Nanobody mutations at the surface of a Deinococci NIPSNAP family protein

This site posed a problem of mixed chemistry. On the target, a NIPSNAP family containing protein from Deinococci, aromatic and small nonpolar side chains lay among charged groups, amides and exposed loop backbone. A binder had to cover the nonpolar parts without burying polar groups that were left with no partner. Nothing was measured in the lab: the structures and the effect of each mutation were all computed.

The target sequence, possibly one domain of the protein: MLLVRDVFQLHFGKTREALALIQEGRAIERRMGYPLSRVLVDVTGPYYTLVNESEFDSLGQLEAALGQMSQDAEWRQWYERFIPLVREGRREVYRVVE

The starting binder, a nanobody of 124 residues: QVQLVESGGGLVQAGDSLTLSCAASGRTEYTKANGWFRQHPGKEREFVASIKLKGGSTYYADSVKGRFTISRDDVKNMVYLQMNSLKPEDTAVYYCAAALFPKNVVNPGAYAYWGQGTQVTVSS

Modelled complex:
Amino acid sequence: MLLVRDVFQLHFGKTREALALIQEGRAIERRMGYPLSRVLVDVTGPYYTLVNESEFDSLGQLEAALGQMSQDAEWRQWYERFIPLVREGRREVYRVVE
Amino acid sequence: QVQLVESGGGLVQAGDSLTLSCAASGRTEYTKANGWFRQHPGKEREFVASIKLKGGSTYYADSVKGRFTISRDDVKNMVYLQMNSLKPEDTAVYYCAAALFPKNVVNPGAYAYWGQGTQVTVSS
Repeated sequence: MLLVRDVFQLHFGKTREALALIQEGRAIERRMGYPLSRVLVDVTGPYYTLVNESEFDSLGQLEAALGQMSQDAEWRQWYERFIPLVREGRREVYRVVE
Repeated sequence: QVQLVESGGGLVQAGDSLTLSCAASGRTEYTKANGWFRQHPGKEREFVASIKLKGGSTYYADSVKGRFTISRDDVKNMVYLQMNSLKPEDTAVYYCAAALFPKNVVNPGAYAYWGQGTQVTVSS
């Protein structure tokens, strides 16, 4: 099991707008059969940080899922509305151990 | 990527049986569910049956429950739809599909990969 964190550094003051768009994105993920992601915001650290956490069985499944998303027209329209809110970002991937 | 190729369609009489086959190839190890959908002339695709790879749970549209059976051969990467007691209203193009996740498997939006379809025609 892999934990994937998409860490978005938002432009100042954009958190409420970004969270509203995330709810629309979660509806798209539900339509596509994806497990709902966990959404986090900063309490400390860099201001205006938004984190989307999701789980995948493998890097291969992640790659295939990213491919499916990028080909979906509703997701692409959502993405074009989301990216202007983001200053920079990174993807972190961890193996879940118990 | 995953390629899906349907076969086994054709013209049959009402009451007959028919087996559809779907050969899956490519990176099939990342798929978690298979489904059959159908499209009547002038209508949108509708759900027929699905199977989750882990656990083997199956789901059927009410209109086909008790008549159709979905199954899978994991070794051959084959998906089957056994169609018994066929009716003229079963006439449609049948599509095989594969999903990356085992959720929402009755919804076509959950499926990442689709075949080109095979025609089934049931005459009175």

Residues were numbered sequentially along each chain, with no antibody numbering scheme. On the target, the site comprised a helix carrying Arg30 to Met32, the loop from Gly33 to Pro35, the strand residue Phe56, the loop at Asp57 and Ser58, and a helix spanning Gly60 to Gln68. The nanobody met it through CDR1 and CDR3. Each step was compared with the baseline, the best design up to that point, which was initially the starting sequence.

The first step changed the binder's Phe101 to Ile, in CDR3, and predicted affinity decreased sharply. Phenylalanine had rested against the target's Tyr34, Pro35, Phe56, Gln61 and Ala65, whereas the variant could not be placed reliably. Isoleucine is also hydrophobic, so the result suggested that shape mattered: a short, branched side chain probably could not replace a flat ring among aromatic and proline neighbors.

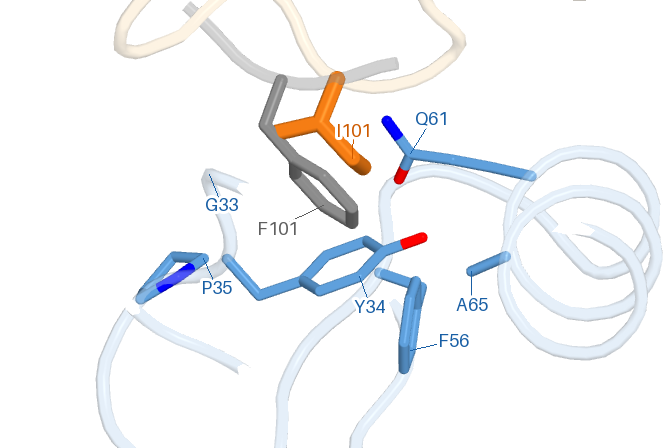
Phe101 to Ile, with the old side chain in gray, the new one in orange and target residues, including Tyr34, Pro35 and Phe56, in blue. Each close-up shows one of several predicted models, with close polar atoms joined by dashes; the text follows the consensus of the predictions, so the two can differ.

Leu100 to Tyr and Phe101 to Pro, made together in CDR3, were strongly disfavored by the calculation. Leu100 had lain against the target's Ala64, Ala65 and Gln68, with its backbone hydrogen-bonded to Gln61. No dependable binding geometry emerged for the variant. Proline removed the aromatic ring and restricted the backbone, while tyrosine added bulk beside the helix, and either could have been responsible.

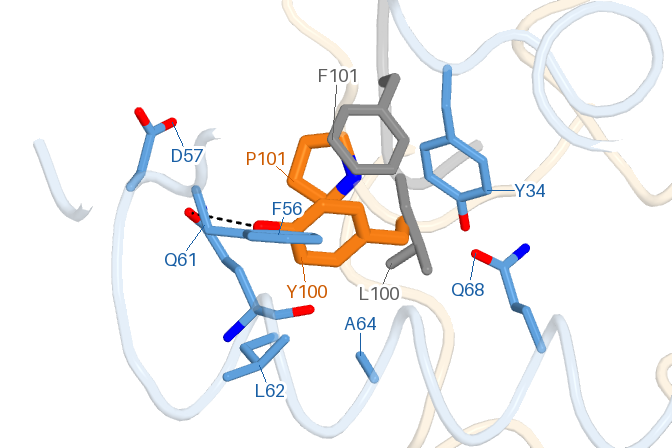
Leu100 to Tyr and Phe101 to Pro, shown with target residues including Tyr34, Phe56, Gln61 and Ala64.

With Phe101 to Asp and Gly109 to Arg, the nanobody was predicted to bind far more weakly. Its position on the target became uncertain. Aspartate offered a charge to the largely nonpolar patch that the ring had covered, where shedding water would be costly. Gly109, also in CDR3, had only grazed the target's Arg31, Met32 and Gln68, and an arginine there might have been repelled by Arg31. The two effects were not separated.

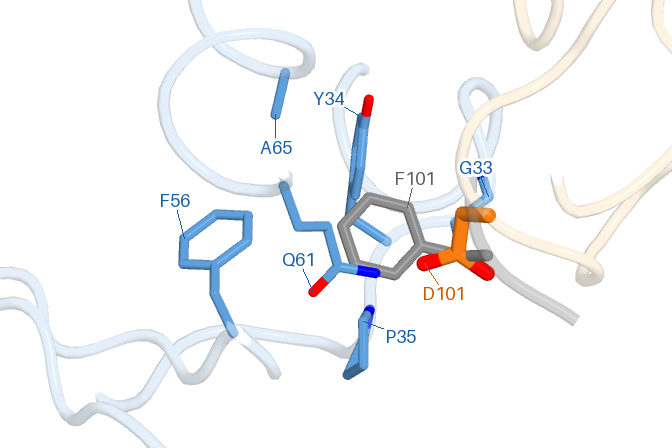
Phe101 to Asp, with the target's Tyr34, Pro35, Phe56 and Ala65 among the residues drawn.

The next step combined Tyr30 to Phe with Lys32 to Leu in CDR1, and it underperformed in silico. Phe30 kept the tyrosine's contacts with the target's Gly60 and Gln61. Lys32, however, had formed a salt bridge with the target's Asp57, and leucine merely brushed Asp57 and Gln61. The binder's Phe101 also lost contact with Ala65. The missing charge pair was the likeliest cause, although neither mutation was tested alone.

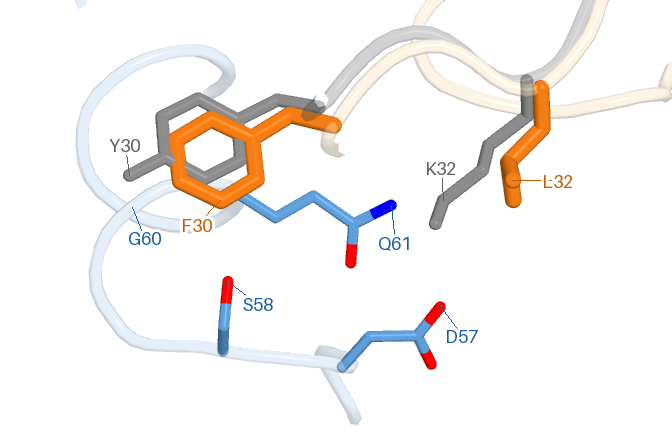
Tyr30 to Phe and Lys32 to Leu beside the target's Asp57, Ser58, Gly60 and Gln61.

Lys103 to Gln and Ala110 to Glu, both in CDR3, brought a large decrease in predicted affinity. Lys103 had leaned on the target's Gly33, and Ala110 had sat at the fringe of Arg31, Met32, Gly33 and Gln68. The variant gave no trustworthy complex to inspect. A longer, charged side chain may have fitted poorly in place of the alanine's methyl group, but the mutation at 103 could also have contributed.

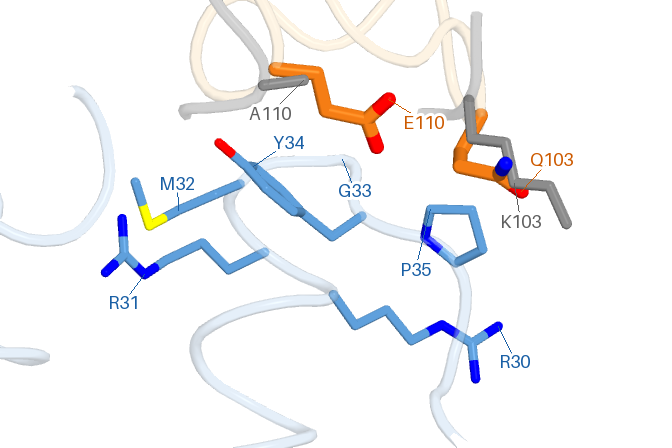
Ala110 to Glu and Lys103 to Gln, with the target's Arg30 through Pro35.

A variant carrying Lys52 to Arg in CDR2 and Asn104 to Asp in CDR3 was disfavored by the calculation. Neither side chain at 52 made lasting contact with the target. Asn104 had hydrogen-bonded to the backbone of the target's Arg30 and Arg31, but aspartate made only glancing contact there. An amide can donate hydrogen bonds to backbone carbonyls and a carboxylate cannot, which plausibly explained the loss. The binder's Asn107 gained a hydrogen bond to the Arg31 backbone, while its Lys103 came away from Gly33.

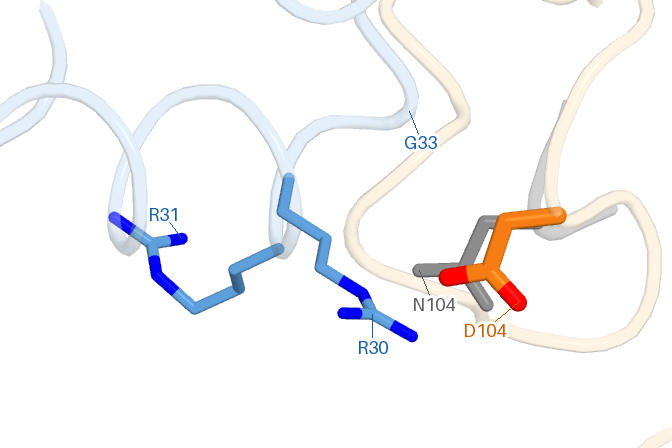
Asn104 to Asp near the target's Arg30, Arg31 and Gly33.

Leu100 to Ile, paired with Phe101 to Asn, underperformed by a wide margin in silico. The calculation did not settle on a binding mode. Isoleucine preserved the hydrophobic character facing the target's Ala64 and Ala65, though it branched closer to the backbone. Asparagine put a small polar group where the ring had met Tyr34 and Phe56. Given the first step, the loss of that ring could have been enough.

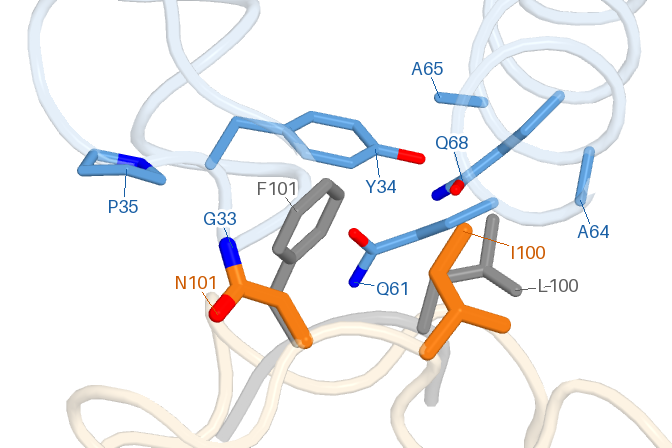
Leu100 to Ile and Phe101 to Asn, with target residues including Tyr34, Pro35, Ala64 and Ala65.

When Phe101 to Leu was combined with Tyr111 to Arg, predicted affinity fell steeply. No reliable arrangement of the chains was found. The binder's Tyr111, in CDR3, had made only marginal contact with the target's Gln68, while Phe101 had been central to the interface. The result fitted a need for an aromatic ring at 101, although the new arginine kept it from being a clean test of leucine.

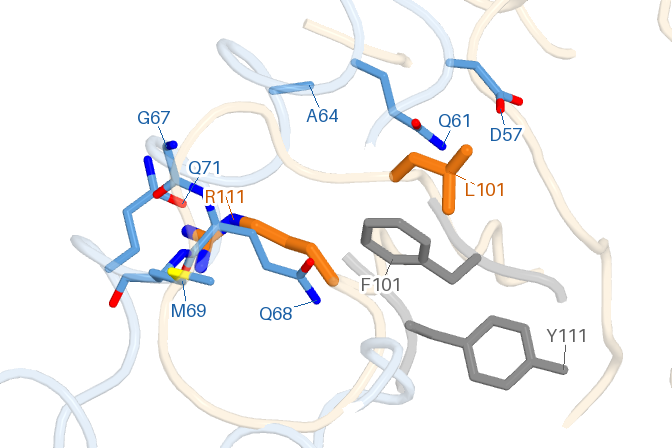
Phe101 to Leu and Tyr111 to Arg, laid onto the earlier design's pose, with target residues including Gln61, Ala64 and Gln68.

The binder's Tyr30 to Arg, as a single mutation, was predicted to bind much more weakly. Tyrosine had covered the target's Gly60 and Gln61 at the start of their helix, and with arginine the complex was poorly defined. The amino end of a helix carries a partial positive charge, so this may have been an unwelcoming place for a long cationic side chain.

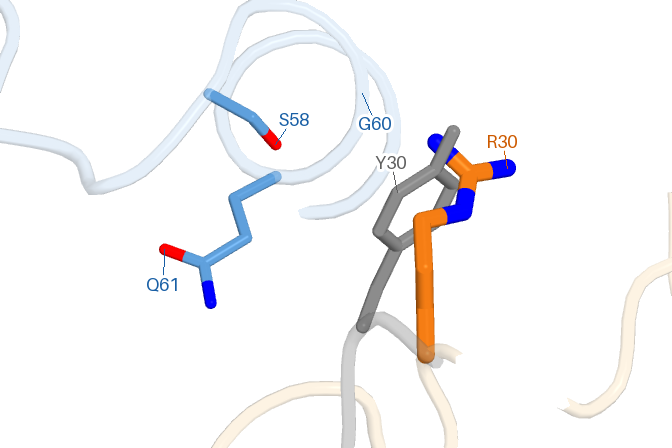
The binder's Tyr30 to Arg beside the target's Ser58, Gly60 and Gln61.

Gly109 to Gln with Ala112 to Leu, both in CDR3, outperformed the baseline in silico. Where glycine had scarcely reached the target, Gln109 lay against Arg31. Leu112 kept the alanine's contact with the target's Gln68 and offered it a larger nonpolar surface. Both mutations may have filled space at the edge of the interface, and their shares of the gain were unknown. Both were carried into the new baseline.

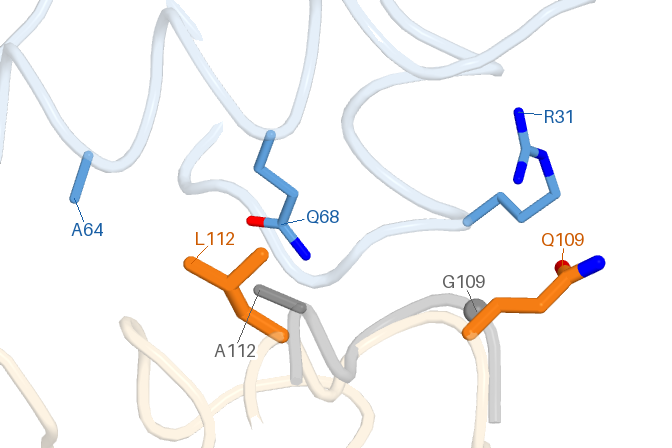
Gly109 to Gln and Ala112 to Leu, with the target's Arg31, Ala64 and Gln68.

On that background, Tyr30 to Glu and Lys103 to Asn increased predicted affinity. Glu30 stayed against the target's Gly60 and Gln61, so an aromatic ring was evidently not required there. Lys103 had been touching the target's Gly33 and Pro35; Asn103 gave up Pro35 but added a hydrogen bond to the Gly33 backbone. A short amide suits the exposed main chain of a glycine, though the gain could not be assigned to it alone. Elsewhere, Phe101 gained contact with the target's Gly33 and lost Ala65, and Leu112 reached Ala64. This variant became the baseline.

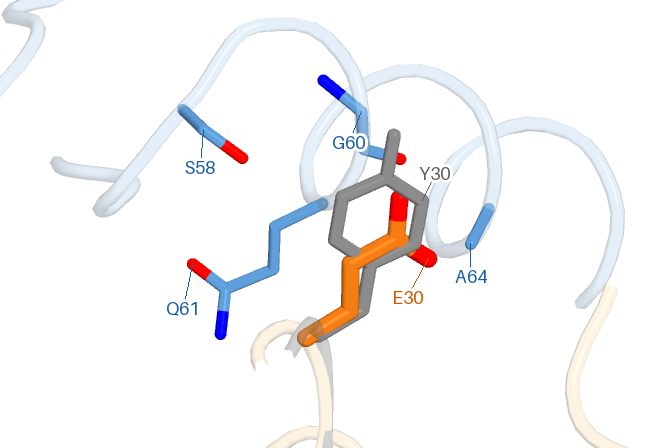
The binder's Tyr30 to Glu, with the target's Ser58, Gly60, Gln61 and Ala64.

Introducing Leu100 to Asp and Leu112 to Asp produced a design that the calculation heavily disfavored. Leu100 had covered the target's Ala64 and Ala65, and Leu112 had covered Ala64 and Gln68. The variant could not be positioned with any certainty. Alanine methyl groups offer a carboxylate nothing in exchange for lost water, and two acids aimed at the same helix face might also have repelled each other.

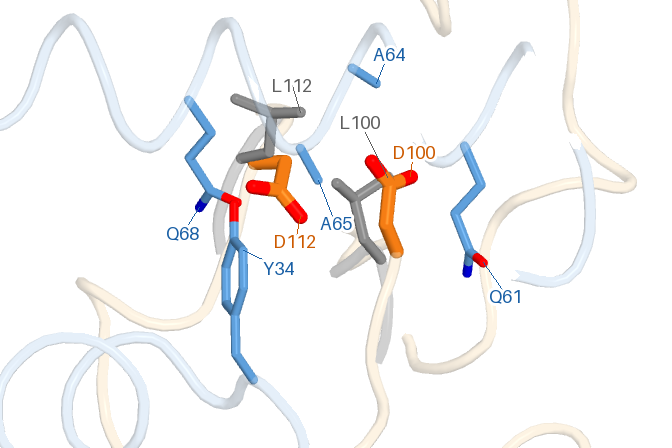
Leu100 to Asp and Leu112 to Asp, laid onto the earlier design's pose, with target residues including Ala64, Ala65 and Gln68.

Glu30 to Ile, on its own, was predicted to bind more tightly. Isoleucine touched the same target residues as glutamate, Gly60 and Gln61, and the binder's Phe101 regained its contact with Ala65. A compact nonpolar side chain could probably cover the flat surface at the glycine without the cost of partly burying a charge. Ile30 was kept in the baseline.

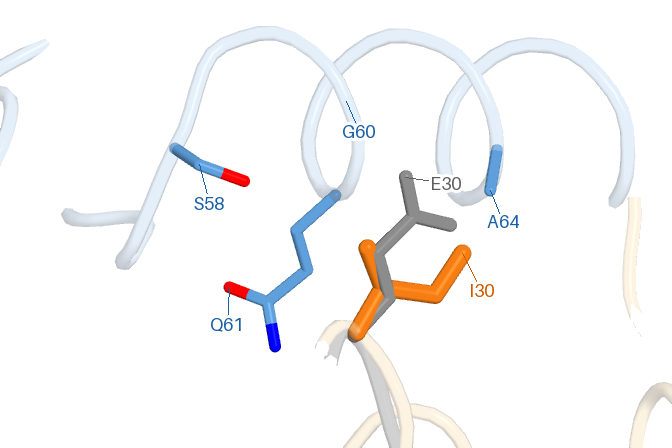
The binder's Glu30 to Ile, with the target's Ser58, Gly60, Gln61 and Ala64.

Tyr111 to Ser together with Leu112 to His left predicted affinity essentially unchanged. Tyr111 had only skimmed the target's Gln68, whereas Ser111 touched both Met32 and Gln68 and hydrogen-bonded to each through its backbone. Leu100 also reached Gln68, and the backbone of Gln109 bonded to the target's Arg31. Against this, His112 lost the leucine's hold on Ala64 and Gln68, Phe101 drew back from Gly33 and Ala65, and Asn103 lost its hydrogen bond to Gly33. Gains and losses appeared to cancel, and the baseline was retained.

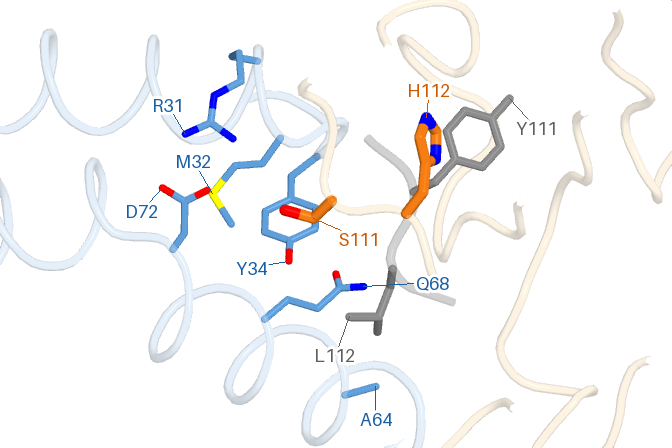
Tyr111 to Ser and Leu112 to His, with target residues including Met32, Ala64 and Gln68.

The pair Gln109 to Trp and Ala110 to Met fell far short of the baseline in silico. Gln109 had rested on the target's Arg31 and Ala110 on Met32, but the variant yielded no credible placement. Both replacements were larger, so crowding against the end of this helix was a reasonable inference. It also fitted the earlier variants with arginine at 109 or glutamate at 110, though none isolated either position.

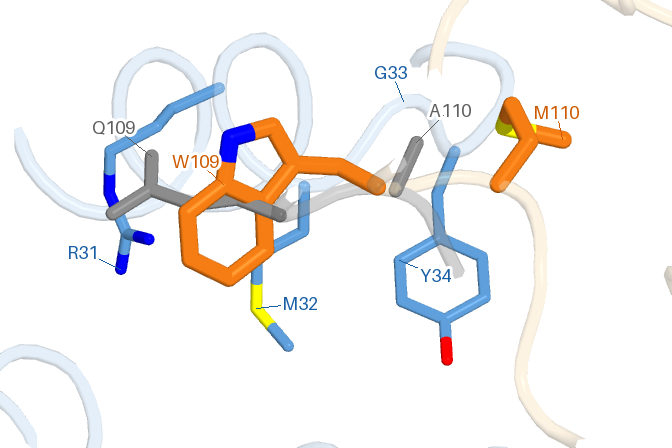
Gln109 to Trp and Ala110 to Met, with the target's Arg31, Met32, Gly33 and Tyr34.

Leu53 to Trp, in CDR2, was neutral in the calculation. Neither side chain made persistent contact with the target, so the larger ring apparently had nothing to bind. The mutation was not carried forward.

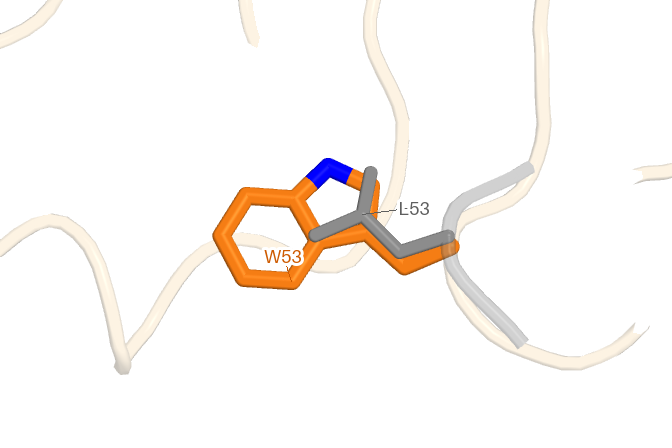
Leu53 to Trp, with no target residue close enough to be drawn.

The best design overall carried Tyr30 to Ile, Lys103 to Asn, Gly109 to Gln and Ala112 to Leu. It was predicted to bind far more tightly than the starting nanobody, and its interface was modelled with confidence.

Its sequence: QVQLVESGGGLVQAGDSLTLSCAASGRTEITKANGWFRQHPGKEREFVASIKLKGGSTYYADSVKGRFTISRDDVKNMVYLQMNSLKPEDTAVYYCAAALFPNNVVNPQAYLYWGQGTQVTVSS

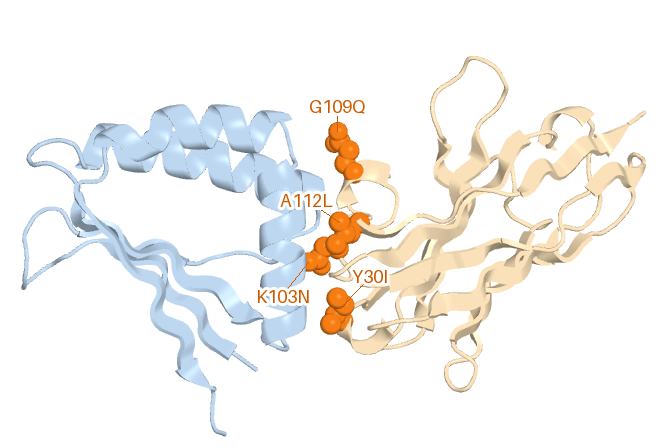
The whole final complex, with the target in pale blue, the binder in pale orange and the side chains that differ from the start as orange spheres.

The predictions favored a binder with a nonpolar center and well-matched polar groups around it. At the center, Phe101 met the target's Tyr34, Pro35 and Phe56, while Leu100 and Leu112 covered the helix face around Ala64. At binder position 30, isoleucine was preferred over glutamate for the target's Gly60 and Gln61. Around these, the favored designs kept Lys32 paired with the target's Asp57, asparagines at 103 and 104 bonded to the backbone of Gly33 and Arg31, Gln109 against Arg31, and a small alanine at 110 against Met32. Much of this evidence came from paired mutations. The clearest things to avoid were losing the ring at 101 and placing arginine at binder position 30. With less certainty, the calculations also disfavored acids at 100, 104 and 112, loss of the positive charge at 32, and bulky side chains at 109 and 110.